The target is a thiol peroxidase from Mycoplasmatota: MERTVTLGHLPLTLHGKEAELGQQINLVGAKAGGFVQEKVARNHEFAVLGVFPSINTNVCDLQVLELGKLSEKYTDFDFFTFSVDLPSALGEYKAGHPTGRVELYSDYYNRNVGVQLGVLINELHLLARGLFILDKDNKVVYKQINDVVSSQADFPKLEAELKKLSK

The starting design is a 65-residue minibinder: SFFHFHLDEYEEFIRENYRETRRQYRRIRRLRRRVRGKEEPSIRDYEALQRIFLSALRRVFGDRW

The site is made mostly of target loops. The binder's first helix lies against target R111, L124 and H125, while its second runs from target F35 and L86 past L126 to L7 and L10. The binder's tail then pairs with the backbone of target N58 through C60. All structures and binding changes here come from a model's predictions, not from measurement.

The first variant combines L57E and F61W in the second helix and is predicted to bind far worse than the start. Binder L57 grazes target L124 and L126, and F61 rests on target L7 and L10; after the edits, the model cannot place the binder reliably. A carboxylate among leucines is a plausible cause, though this pair cannot separate charge from bulk.

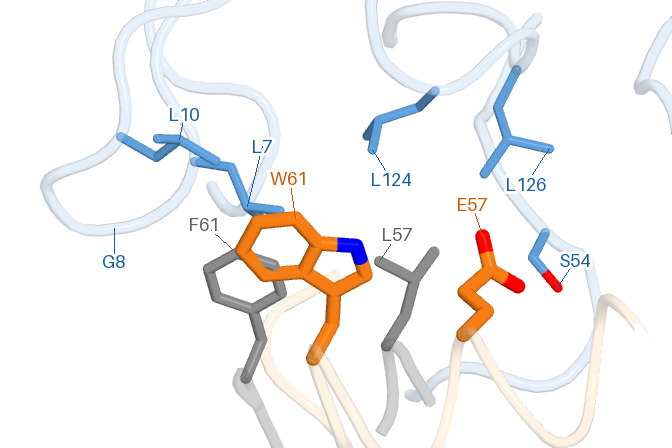
L57E and F61W near target L7, L10, L124 and L126, with old side chains gray, new ones orange and target residues blue. Dashes in these pictures mark polar contacts in a single prediction; the discussion ignores those that don't recur across predictions.

L57Q alone is predicted to impair binding severely, again leaving no dependable pose. Glutamine is neutral, so losing hydrophobic character beside target L124 and L126 seems to be enough, however light the leucine's contact looks.

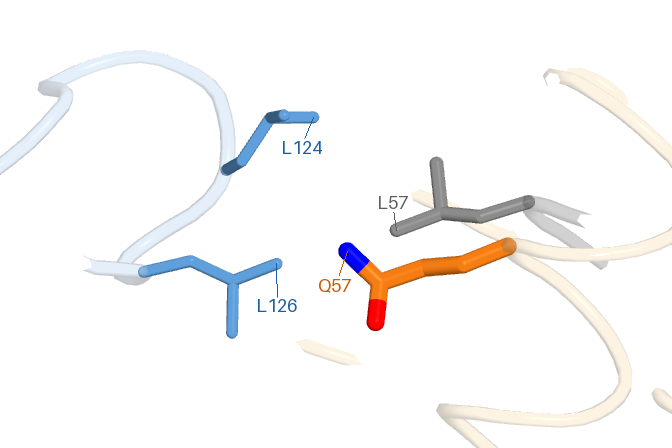
L57Q beside target L124 and L126.

With E47K, earlier in the same helix, the design is predicted to bind worse. The glutamate lies against target L86 and hydrogen-bonds to S88. Lysine cannot accept a bond from that hydroxyl, which may be why the variant's placement becomes uncertain.

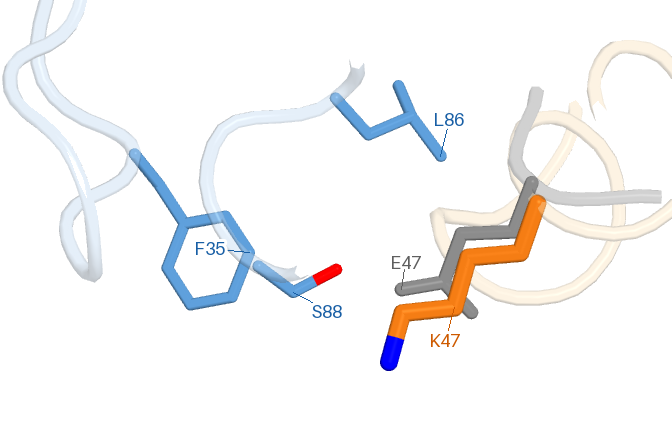
E47K with target F35, L86 and S88.

At the binder's C terminus, W65N is predicted to impair binding. Tryptophan nestles among target L7, P53, S54, T57 and S150, while its backbone bonds to T57, V59 and C60. Asparagine could offer the same backbone, yet no reliable pose emerges, suggesting that the indole holds the tail in place.

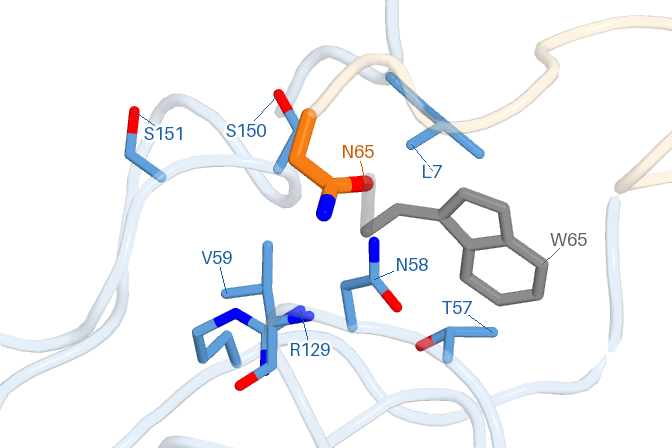
W65N laid onto the earlier pose, near target L7, T57, V59 and S150.

Pairing E9Y with R58N, one edit in each helix, gives a variant predicted to bind worse. Binder E9 lies against target H125, and binder R58 hydrogen-bonds to the backbone of target N56. Asparagine may be too short to reach, but without a trustworthy structure or separate edits, neither change can take the blame.

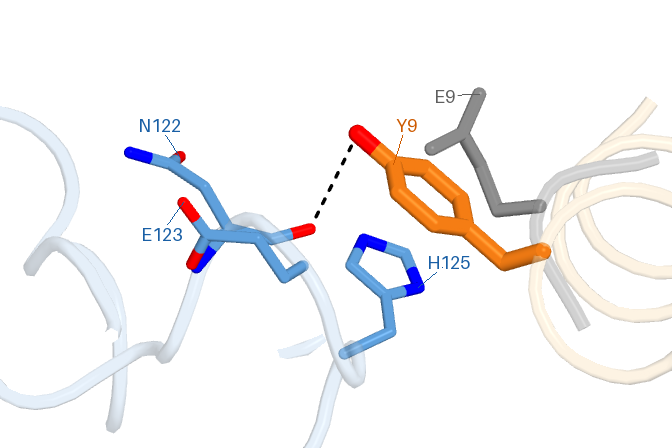
E9Y near target N122, E123 and H125.

F61W by itself is predicted to impair binding. Phenylalanine fits against target L7 and L10, whereas the tryptophan variant finds no settled position. Both are aromatic, so I suspect the larger ring fits these leucines poorly.

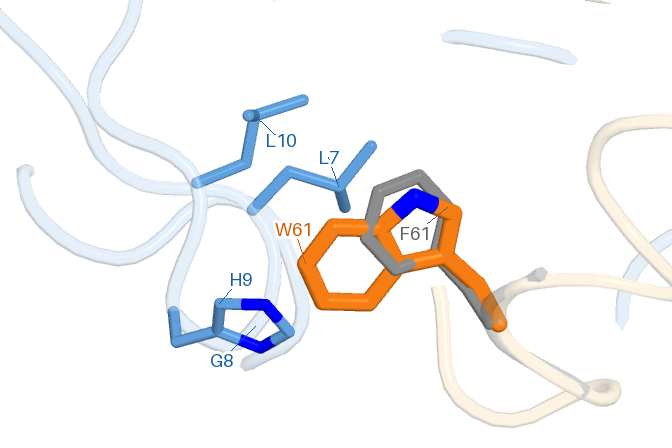
F61W beside target L7 through L10.

Back in the tail, W65V is predicted to bind worse. The broad contact with target L7, P53 and their neighbors gives way to an uncertain complex. Valine is hydrophobic but small, so together with the asparagine result this suggests that the pocket needs a large, flat side chain.

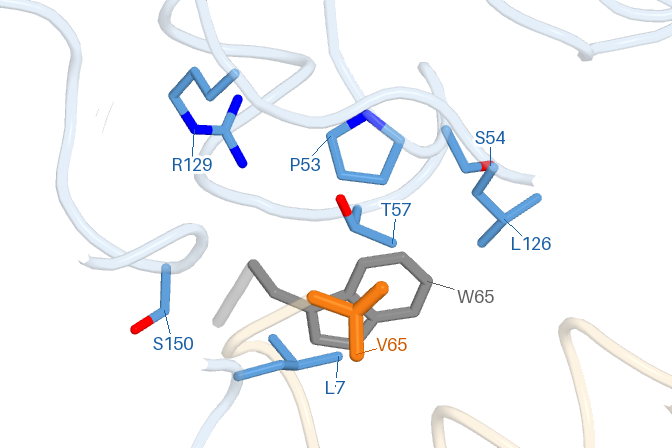
W65V laid onto the earlier pose, among target L7, P53, S54, T57 and S150.

In the first helix, F13G is predicted to make binding much worse. It removes the ring that covers target L124, and the model loses confidence in the complex. Glycine also favors helices poorly, so lost packing and a looser helix could both contribute.

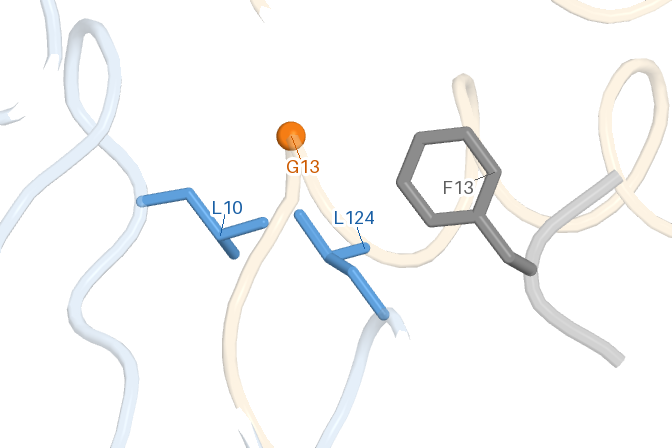
F13G laid onto the earlier pose, near target L10 and L124.

A variant carrying Y10V and F61W is predicted to bind worse than the start, which remains the running best. Binder Y10 leans on target H125 and F61 on target L7 and L10, but their replacements cannot be placed reliably. Since F61W alone gives a similar result, this says little about valine at position 10.

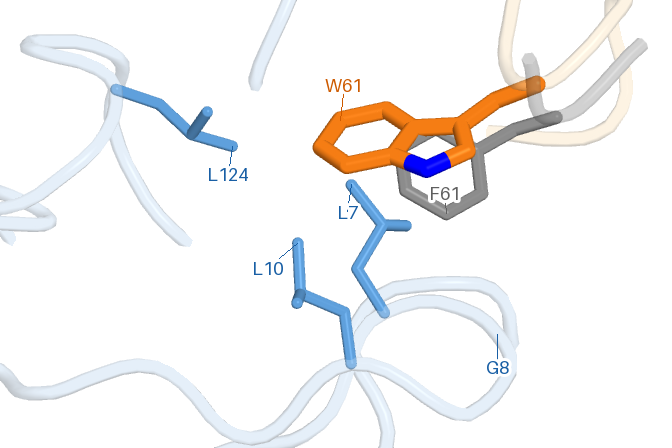
F61W, from the double variant, near target L7, L10 and L124.

F53Y, midway along the second helix, is predicted to improve binding greatly and becomes the running best. Where phenylalanine rests on target L124 and L126, tyrosine hydrogen-bonds to the backbone of L124. The first helix adjusts too: binder E9 forms a salt bridge with target R111, H6 bonds to the backbone of target Y108, and F2 reaches target Y109, while F5 and H6 leave target H125. The added hydroxyl probably anchors the binder by satisfying a polar backbone group in an otherwise greasy patch.

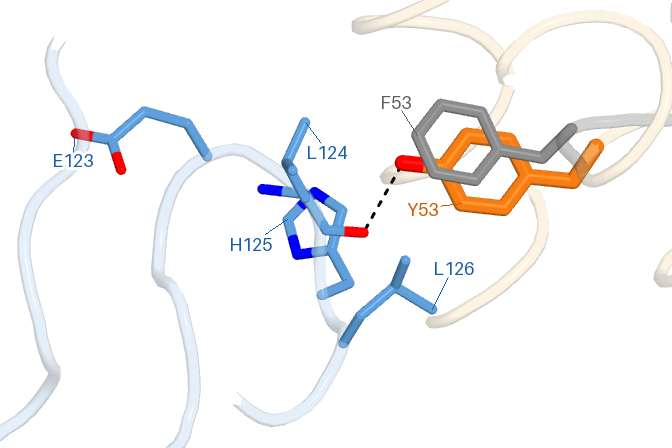
F53Y beside target E123 through L126.

On that background, F61R is predicted to impair binding sharply. The phenylalanine now touches target L124 as well as L7 and L10, and with arginine there is no credible pose. These leucines offer nothing to balance a charge, which likely explains the cost.

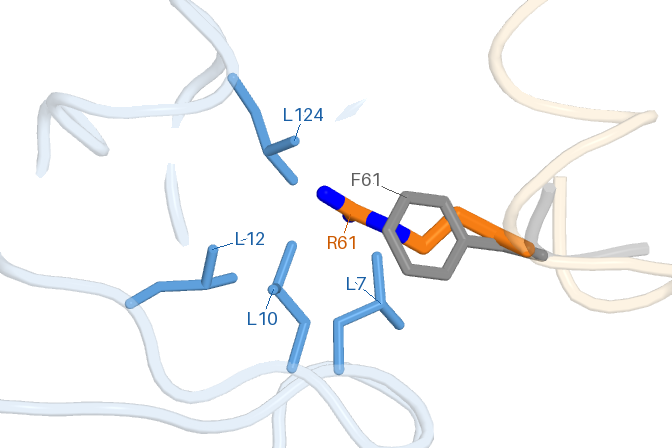
F61R laid onto the earlier pose, near target L7, L10, L12 and L124.

Q50H, a turn before Y53, is predicted to bind better and is carried forward. Glutamine in the running best lies against target L86, and so does histidine, while binder H6 loses its bond to target Y108. A flat ring may sit better on the leucine, but the contacts do not really explain the gain.

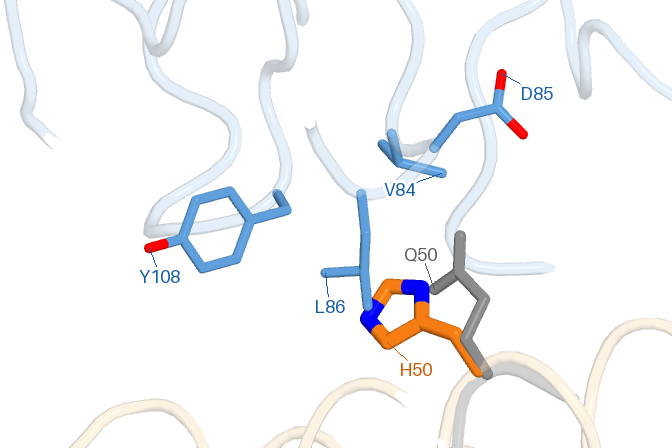
Q50H with target V84, D85, L86 and Y108.

Together, F2P and R64N, at opposite ends of the binder, are predicted to improve binding, and both join the running best. Proline keeps the contact with target Y109 but gives up N110. In the tail, arginine only brushes target N58, V59 and S150, whereas asparagine hydrogen-bonds to N58, and binder W65 gains a backbone bond to the same residue. A better secured tail is an attractive explanation, although neither edit is tested alone.

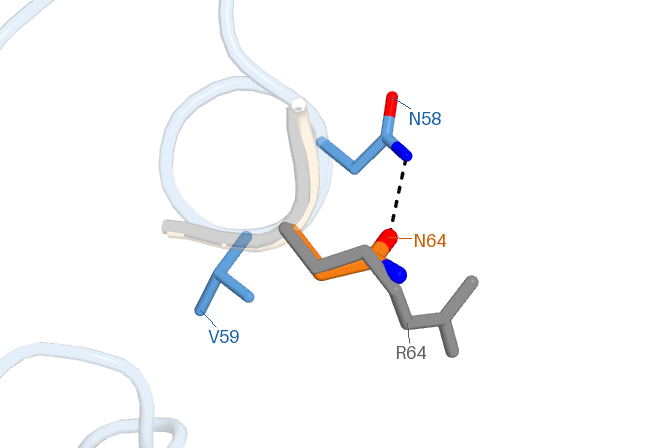
R64N beside target N58 and V59.

Next door in the tail, D63A leaves predicted binding essentially unchanged and is not kept. Alanine makes the same backbone bond to target N58 as aspartate, so the side chain appears to matter little.

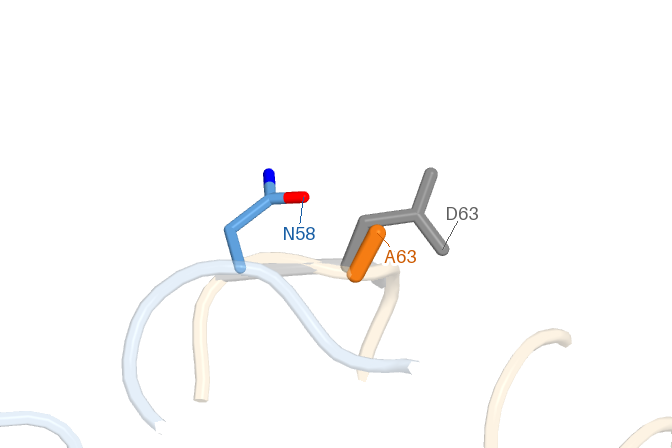
D63A beside target N58.

With I43L and L57M, both in the second helix, the variant is predicted to bind worse. Position 43 loses its hold on target F35. Methionine reaches target L124 in addition to L126, and binder Y53 also meets L126, but W65 loses target S150 and its backbone bond to N58. Either the lost F35 contact or a disturbed tail could outweigh the extra packing.

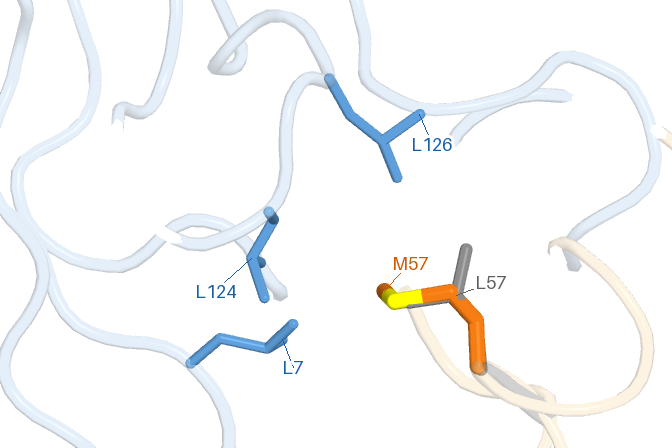
L57M among target L7, L124 and L126.

Combining H6I with H50L is predicted to impair binding heavily. Isoleucine still touches target R111 but cannot hydrogen-bond to it as histidine does, and leucine at 50 only skims target V84 and L86. The salt bridge from binder E9 to target R111 also goes, as do E47's bond to target S88 and F61's contact with target L124. New packing by binder P2, F5 and I43 apparently cannot make up for these losses, though each edit's share is unknown.

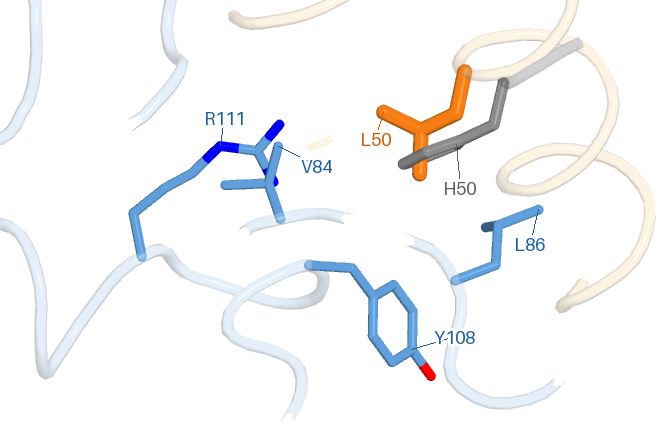
H50L with target V84, L86, Y108 and R111.

The variant with P2N and Y53G is predicted to bind far worse. Neither new residue keeps a steady contact, so the packing on target Y109 and the tyrosine's bond to target L124 both disappear. The binder shifts, with Y10 taking over the L124 backbone, H6 moving onto target H125, and E9 losing target R111 and H125. I suspect the missing tyrosine matters more, given the F53Y result, but the pair does not prove it.

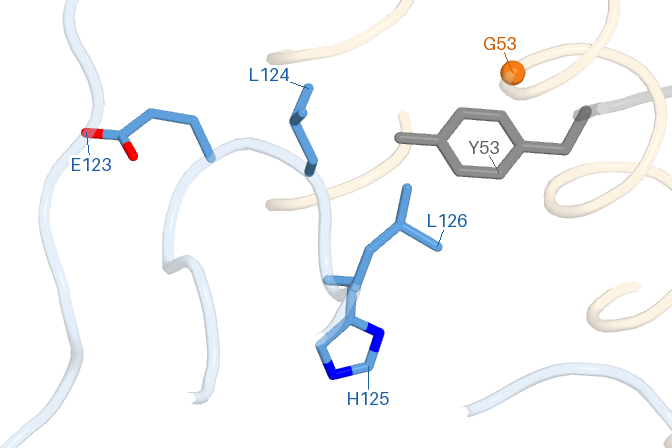
Y53G beside target E123 through L126.

Y46F, early in the second helix, makes no appreciable difference to predicted binding, so the running best keeps tyrosine. Either ring lies against target L86 and Y108, suggesting that the hydroxyl is dispensable here. Binder P2 and H6 pick up contacts with Y108, to no evident benefit.

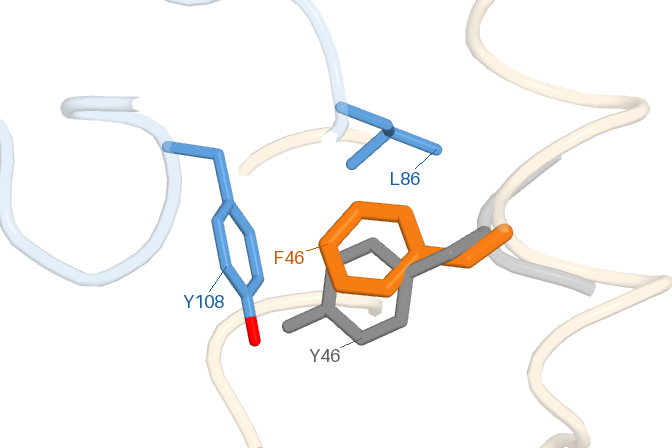
Y46F with target L86 and Y108.

The best design overall carries F2P, Q50H, F53Y and R64N, has a confidently modelled interface, and is predicted to bind far better than the start: SPFHFHLDEYEEFIRENYRETRRQYRRIRRLRRRVRGKEEPSIRDYEALHRIYLSALRRVFGDNW

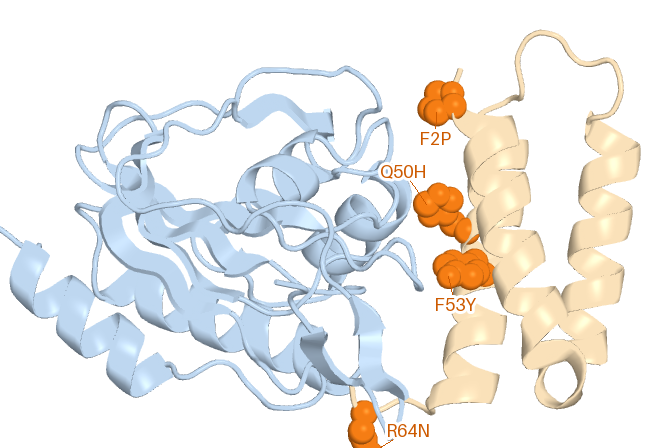
The whole final complex, with the target pale blue, the binder pale orange and the side chains that differ from the start as orange spheres.

The predictions favor a binder that covers target L7, L10, L124 and L126 with well-fitted hydrophobic side chains: phenylalanine at 13 and 61 and leucine at 57. Beside them, tyrosine at 53 bonds to the backbone of target L124 and gives the clearest single gain. The tail does best with tryptophan at 65 and its backbone paired with target N58 through C60, possibly helped by asparagine at 64. Around target L86, the preference is for an aromatic ring at 46, histidine at 50 and glutamate at 47 to reach target S88. Binder H6 and E9 against target R111, I43 against target F35 and R58 against target N56 look worth keeping, though that evidence comes from paired edits.

There is room for alanine at 63 or phenylalanine at 46. What the predictions disfavor is a charged or polar side chain at 57, a charge or larger ring at 61, a small residue at 65, a reversed charge at 47, and glycine in place of the aromatic rings that face target L124.